Mutating a nanobody against a DUF6894 domain-containing protein

The target was a DUF6894 domain-containing protein from Hyphomicrobiales: MARYFFDVIDGETRIDTVGTECGSPEEARAEAIVTAGEMVRDALRHFRESSEWQMIVRDEERRPFLNLRFSAEPALP

The starting nanobody, numbered sequentially rather than by an antibody scheme, was: DVQLVESGGGLVQPGGSLRLSCAASESIVSFISVAWYRQGPGEQRELVAVIRVSGKTYYADSVKGRFTISRDNAKNMVYLLMSNLRPEDTAVYYCNRDDEDPWGQGTQVTVSS

In silico complex, binder last:
């Protein structure tokens, strides 16, 4: 088991100070995807134009392990 | 300007149960986690339970098996169900999304004296 931290950047930076334990790097990746899916779905519901949402998953030493990015932009004519 | 408001505390006998409520001013899925903390007389605030937006939960060893954290996304509520209460559980209980955020007023739980 190792602890991973899921920092979010969505116009402001939110540090995950609690983290969660995962039994493997694969479990941490799955946790990140589930977490991002729930948070992005909620965040984008209120968005009418461009938006960007990021998550940086960090290990116990705060080293980046995985970077997730979601964006929405109007299409150019 | 996020507000988390605690309620549901009270006086209870040893072995009793209480359910604490944490009401959020915005969607609780906008928080990566919500946690309950407690601070007893003359003690430091300690983490009690966490629920993450994924649904994953964590409990301090001192409450494992007795306390259950849960959430209701439709009502923007997080709950702490406390069972088999002991005098050592006497504390002010706080909910917070991050221990760096401002703390609310908390809710007092007193187990018989």
């Amino acid at each position: 088991m190792a602890r991973y931290f899921f920092d979010v950047i969505d116009g402001e930076t939110r540090i995950d100070t609690v983290g969660t334990e995962c039994g493997s790097p694969e479990e941490a990746r799955a946790e990140a995807i589930v977490t991002a899916g729930e948070m992005v779905r909620d965040a984008l519901r209120h968005f009418r134009e461009s938006s960007e949402w990021q998550m940086i998953v960090r290990d116990e030493e705060r080293r980046p392990f995985l970077n997730l990015r979601f964006s929405a932009e109007p299409a150019l004519p | 300007d996020v507000q988390l408001v605690e309620s549901g505390g009270g006086l209870v006998q040893p072995g009793g149960s209480l359910r604490l409520s944490c009401a959020a001013s915005e969607s609780i899925v906008s928080f990566i986690s919500v946690a309950w903390y407690r601070q007893g007389p003359g003690e430091q605030r300690e983490l009690v339970a966490v629920i993450r937006v994924s649904g994953k939960t964590y409990y301090a060893d001192s409450v494992k098996g007795r306390f259950t954290i849960s959430r209701d996304n439709a009502k923007n509520m997080v709950y702490l169900l406390m069972s088999n209460l002991r005098p050592e559980d006497t504390a002010v209980y706080y909910c917070n999304r991050d221990d760096e955020d401002p703390w609310g007023q908390g809710t007092q739980v007193t187990v018989s004296s």

Every structure and every effect on binding described here was computed, not measured.

The first trial put tyrosine in place of Ser30 in the nanobody's CDR1 and isoleucine in place of Val53 in CDR2. Ser30 had only grazed target Arg14, Met39 and Asp42, while Val53 rested against Thr35 and Met39 on a target helix. The variant was a poorer predicted binder, so the starting design remained the parent sequence. Tyrosine reached target Ala43 and hydrogen-bonded to His46, and isoleucine added target Glu38, gains that did not explain the decline.

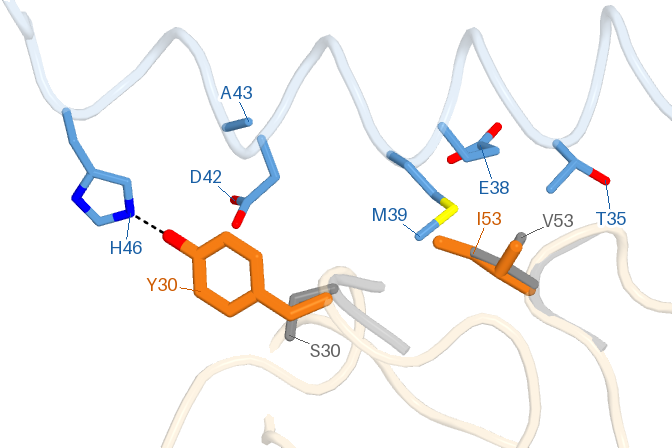
Tyrosine in place of Ser30 and isoleucine in place of Val53 near target Glu38, Met39 and His46, with old side chains gray, new ones orange and target residues blue. Throughout, dashed lines are the polar contacts of just the one model drawn; the description keeps to bonds found in a majority of the models.

Next came leucine in place of Ile32 and glycine in place of Val53. Ile32 had lain against target Phe6, Asp16 and Thr35, and Val53 against Thr35 and Met39. The pair was predicted to diminish binding. No reliable pose emerged, although glycine, lacking a side chain, may have left the helix surface uncovered.

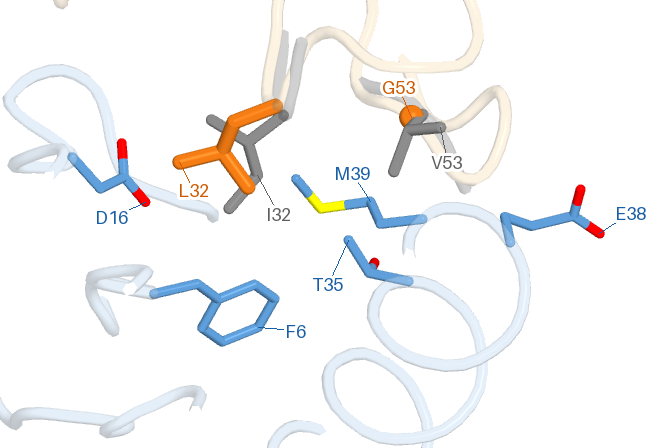
Leucine in place of Ile32 and glycine in place of Val53, with target Phe6, Thr35 and Met39.

The third trial placed serine at Arg52 and glycine at Asp99 in CDR3. Arg52 had formed a salt bridge with target Asp16, hydrogen-bonded to the Gly19 backbone and leaned on Gly19 and Thr20; Asp99 had hydrogen-bonded to target Thr17. The result was a far poorer predicted binder. It could not be positioned with confidence, plausibly because both mutations removed polar links to the same target loop.

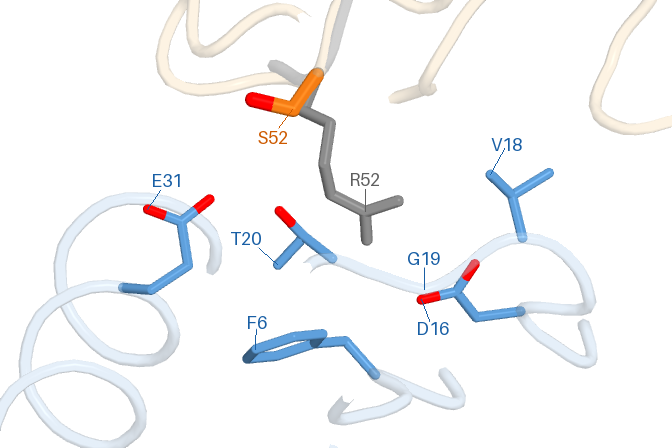
Serine in place of Arg52, overlaid on the parent's pose, with target Asp16, Gly19 and Thr20.

Leucine in place of Ile32 was then paired with threonine in place of Ser54. The isoleucine had touched target Phe6, Asp16 and Thr35, and the serine had hydrogen-bonded to target Glu31. These mutations were predicted to diminish binding. Leucine met target Phe6, Val8, Asp16 and Met39, while threonine kept the hydrogen bond and pressed against Glu31, Val34 and Thr35. The contacts offered no clear cause.

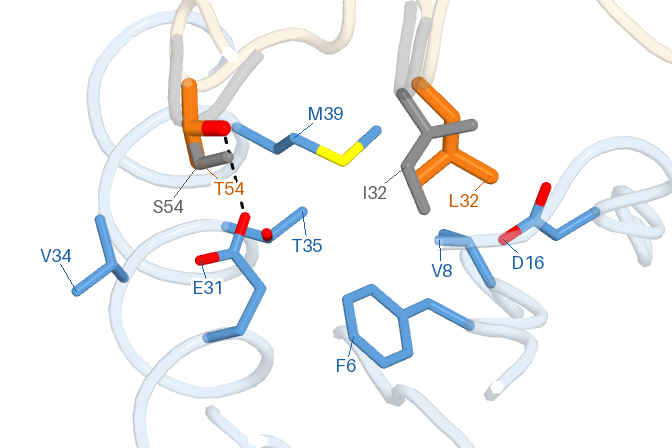
Leucine in place of Ile32 and threonine in place of Ser54, with target Phe6, Val8, Glu31 and Val34.

The fifth trial introduced methionine in place of Val29, which sat against target Asp42, and histidine in place of Lys56, which made a salt bridge with target Glu27 and a hydrogen bond to the Glu21 backbone. This gave a poorer predicted binder. Methionine added target Glu38, histidine merely brushed Glu31, and nanobody Ile32 traded target Thr35 for Val8. Losing the lysine's polar bonds may have outweighed the new packing.

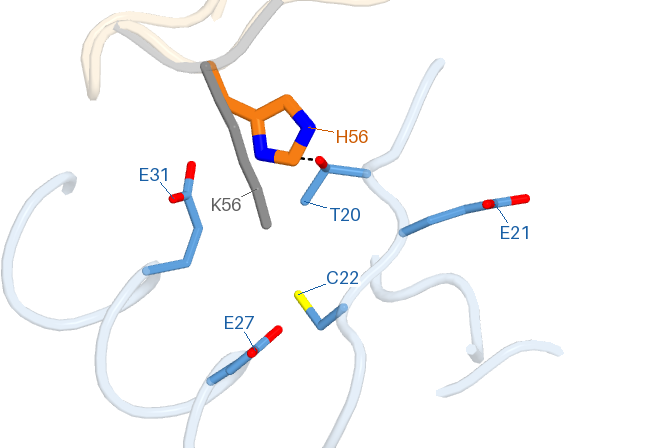
Histidine in place of Lys56, with target Glu21, Glu27 and Glu31.

Another trial combined histidine in place of Lys56 with valine in place of Ser30, changing the partner of target Glu21 and Glu27 along with a marginal contact. The combination was predicted to diminish binding. Valine stayed as peripheral as serine, histidine hydrogen-bonded to target Glu31, and nanobody Tyr58 met target Thr20. Shorter and mostly uncharged, histidine probably made an inadequate substitute for lysine, though it was never tested alone.

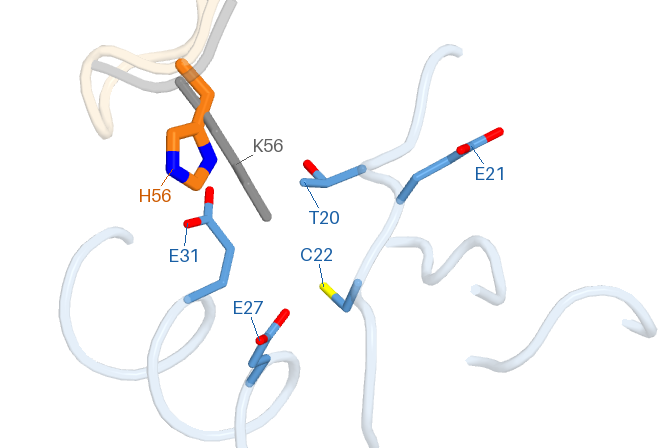
Histidine in place of Lys56, beside target Thr20, Glu27 and Glu31.

In the seventh trial, arginine stood in place of Ser30 and tyrosine in place of Arg97. Ser30 had skimmed the target, while Arg97 lay near the similarly charged target Arg14. Predicted binding was about the same, and the parent sequence was kept. The new arginine formed salt bridges with target Asp10 and Glu12, and nanobody Val29 gained target Met39. Tyrosine removed one positive charge near Arg14, but the arginine brought in another, perhaps offsetting any benefit.

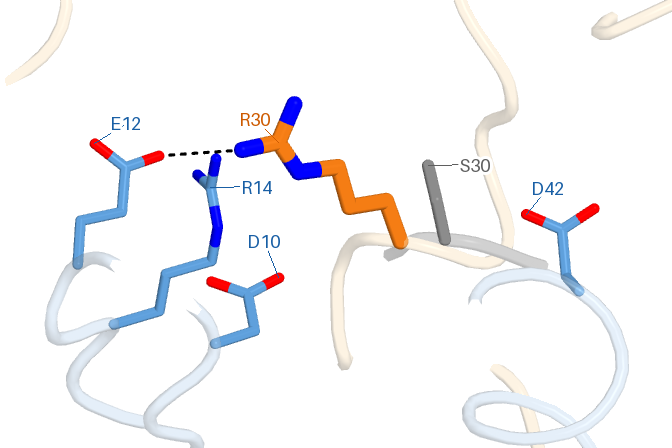
Arginine in place of Ser30, with target Asp10, Glu12 and Arg14.

Leucine in place of Ser27 and phenylalanine in place of Tyr58 followed. Ser27 had hydrogen-bonded to target Asp42, whereas Tyr58 had no consistent partner. This variant was a much poorer predicted binder, and its pose was uncertain. Leucine's side chain cannot hydrogen-bond to a carboxylate, which suggested a cause without ruling out an effect of the phenylalanine.

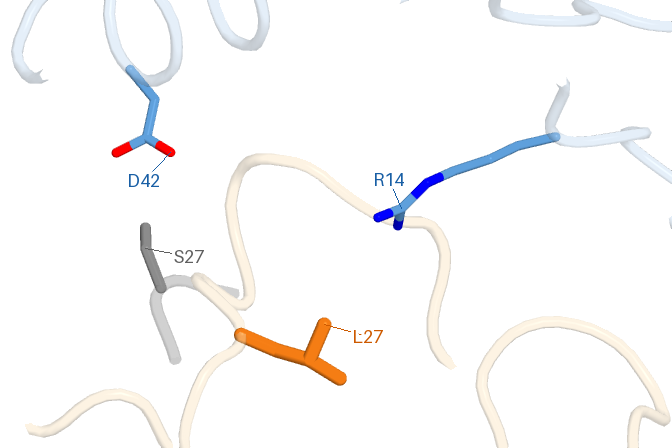
Leucine in place of Ser27, superimposed on the parent's pose, with target Arg14 and Asp42.

The ninth trial used valine in place of Ile32 and lysine in place of Arg52. Both original residues had touched target Asp16, the isoleucine also reaching Phe6 and Thr35, and the arginine Gly19 and Thr20. Predicted binding hardly changed, and neither mutation was retained. Valine contacted target Phe6 and Met39. Lysine lacked the salt bridge but hydrogen-bonded to target Thr20 and the Gly19 backbone, which may have compensated.

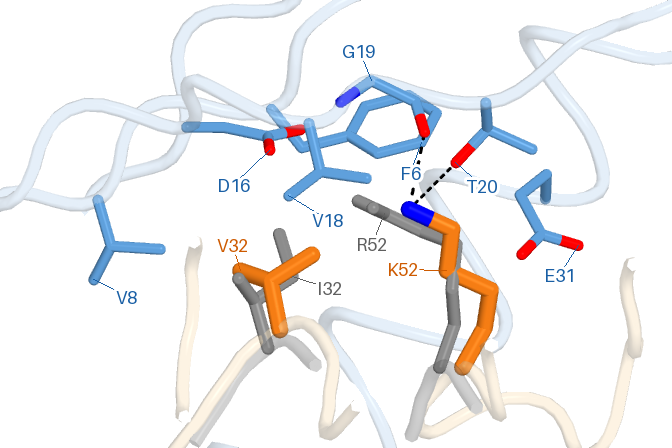
Lysine in place of Arg52 and valine in place of Ile32, with target Phe6, Asp16, Gly19 and Thr20.

Threonine was then tried in place of Val29, a neighbor of target Asp42, with glycine in place of Ser54, the hydrogen-bond partner of target Glu31. The variant was a comparable predicted binder and was set aside. Threonine added a hydrogen bond to Asp42 while glycine gave up the one to Glu31, so a gain and a loss may have balanced.

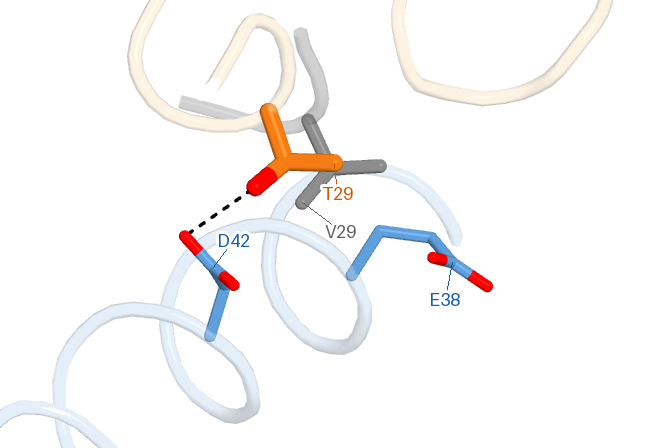
Threonine in place of Val29, with target Glu38 and Asp42.

The eleventh trial put valine in place of Ile32 and leucine in place of Lys56. Isoleucine had covered target Phe6, Asp16 and Thr35, and lysine had bonded to Glu21 and Glu27. Predicted binding held roughly level, leaving the parent sequence unchanged. Valine lay against target Met39 and leucine against Glu31. Nanobody Arg52 left target Gly19 and gained Phe6, while nanobody Val53 gained target Glu38. New packing could apparently make up for the lysine's bonds in this setting.

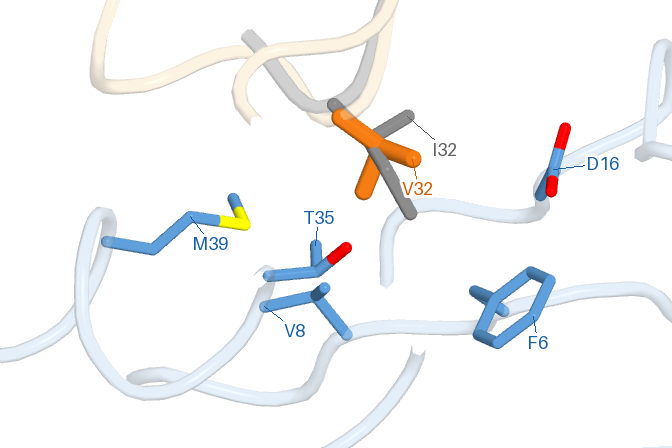
Valine in place of Ile32, with target Phe6, Thr35 and Met39.

Lysine in place of Ser27 came next, with serine in place of Asp99. The old residues had hydrogen-bonded to target Asp42 and Thr17, respectively. The pair was predicted neither to boost nor to diminish binding appreciably, and was not adopted. Lysine formed a salt bridge with Asp42, possibly making up for the new serine's faint contact with Thr17.

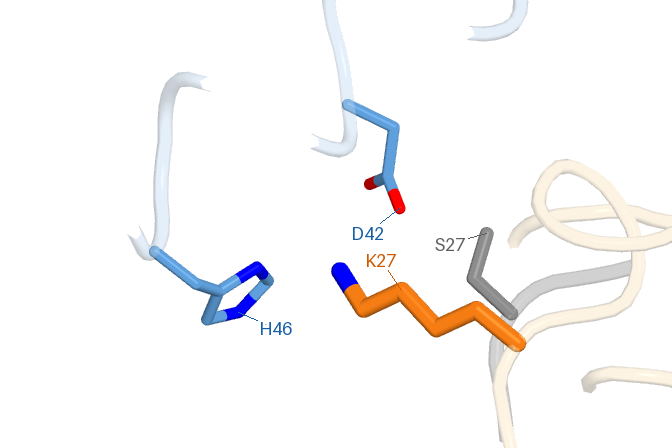
Lysine in place of Ser27, with target Asp42 and His46.

The thirteenth trial set lysine in place of Arg52 and methionine in place of Lys56, the salt-bridge partners of target Asp16 and Glu27. A poorer predicted binder resulted. Lysine again bonded to target Gly19 and Thr20, methionine lay along Thr20 and Glu31, and nanobody Ile32 lost target Thr35. Each bridge had been dispensable in an earlier variant, but giving up both may have cost too much.

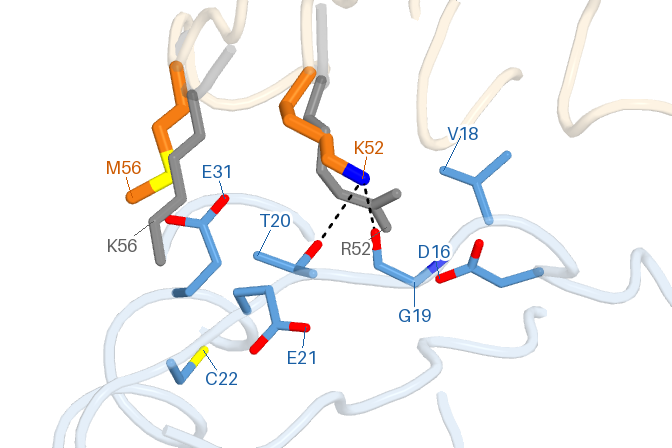
Lysine in place of Arg52 and methionine in place of Lys56, with target Asp16, Thr20 and Glu31.

Serine in place of Val29 was then combined with arginine in place of Glu100. Val29 had rested on target Asp42, and Glu100 had scarcely reached target Thr17. The mutations were predicted to boost binding, and both entered the parent sequence. Serine stayed against Asp42, and arginine hydrogen-bonded to the backbone of target Ile15. Nanobody Ile32 shifted from target Phe6 and Thr35 to Val8, Arg52 moved its packing from target Gly19 to Phe6, and Val53 gained target Glu38. A small polar residue may suit the acidic Asp42, and arginine's length probably helped it reach the loop, but neither mutation could be credited separately.

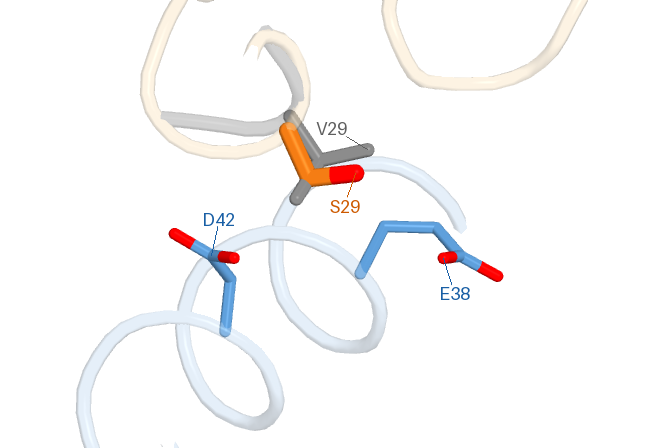
Serine in place of Val29, with target Glu38 and Asp42.

The new parent sequence received asparagine in place of Val53 and glutamine in place of Asp98. Val53 had contacted target Thr35, Glu38 and Met39, and Asp98 had made a backbone hydrogen bond to target Thr17. The changes were predicted to diminish binding sharply and were dropped. Without a dependable pose the cause was unclear, though a polar amide might fit badly against Met39, or the glutamine might have disturbed CDR3.

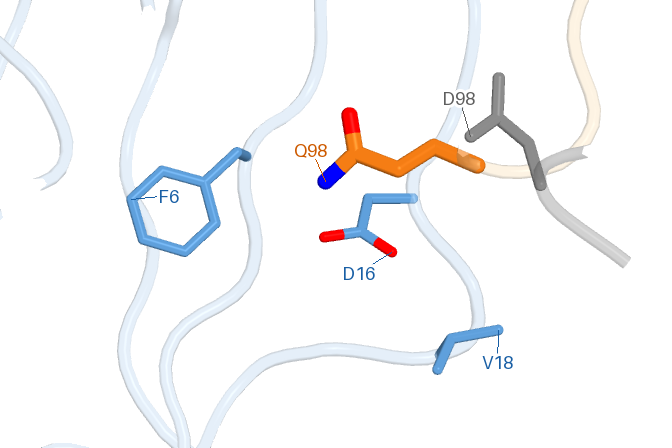
Glutamine in place of Asp98, with target Phe6, Asp16 and Val18.

The sixteenth trial brought leucine in place of Ile32 and asparagine in place of Tyr58. Ile32 now touched target Val8, Asp16 and Met39, while Tyr58 still lacked a steady partner. The variant was a better predicted binder and became the parent sequence. Leucine settled against target Phe6, Asp16 and Met39, and asparagine made no lasting contact. Nanobody Arg52, Val53 and Asp98 lost their respective contacts with target Phe6, Glu38 and Thr17. These shifts did not explain the gain. Leucine had appeared in two poorer variants, so any benefit from it presumably depended on the accompanying mutations.

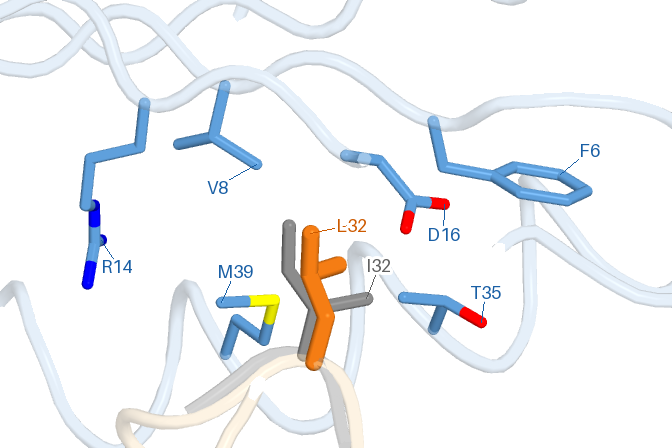
Leucine in place of Ile32, with target Phe6, Val8, Asp16 and Met39.

The best design overall carried Ser29, Leu32, Asn58 and Arg100. It was a far better predicted binder than the starting nanobody, with an interface modelled at moderate confidence. Its sequence was: DVQLVESGGGLVQPGGSLRLSCAASESISSFLSVAWYRQGPGEQRELVAVIRVSGKTNYADSVKGRFTISRDNAKNMVYLLMSNLRPEDTAVYYCNRDDRDPWGQGTQVTVSS

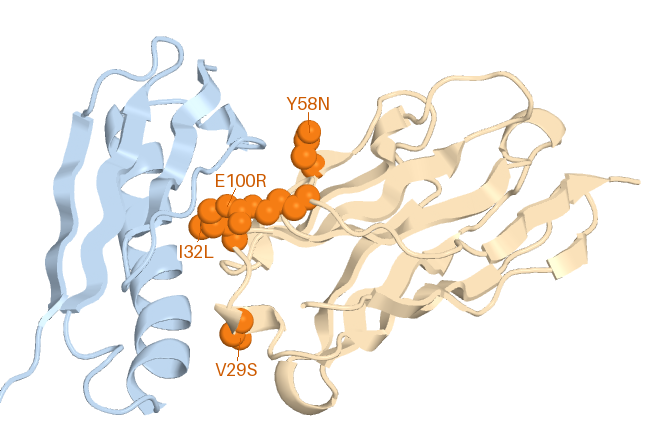
The final complex, with the target pale blue, the nanobody pale orange and side chains differing from the start as orange spheres.

For this target, the predictions favored a nonpolar center surrounded by polar contacts. Aliphatic side chains at nanobody positions 32 and 53 covered target Phe6, Thr35 and Met39. A long, positive residue at position 52 engaged the target's Asp16 to Thr20 stretch, and nanobody Lys56 paired with target Glu27. Serines at positions 27 and 29 faced target Asp42, another at 54 bonded to target Glu31, and nanobody Arg100 reached the target's Ile15 backbone.

The predictions disfavored variants that replaced nanobody Val53, shortened Arg52 to serine, put leucine at position 27 or histidine at 56, or removed the salt bridges at 52 and 56 together. Extra contacts alone did not reliably boost predicted binding. Because every trial paired its mutations, these preferences remained inferences from combinations.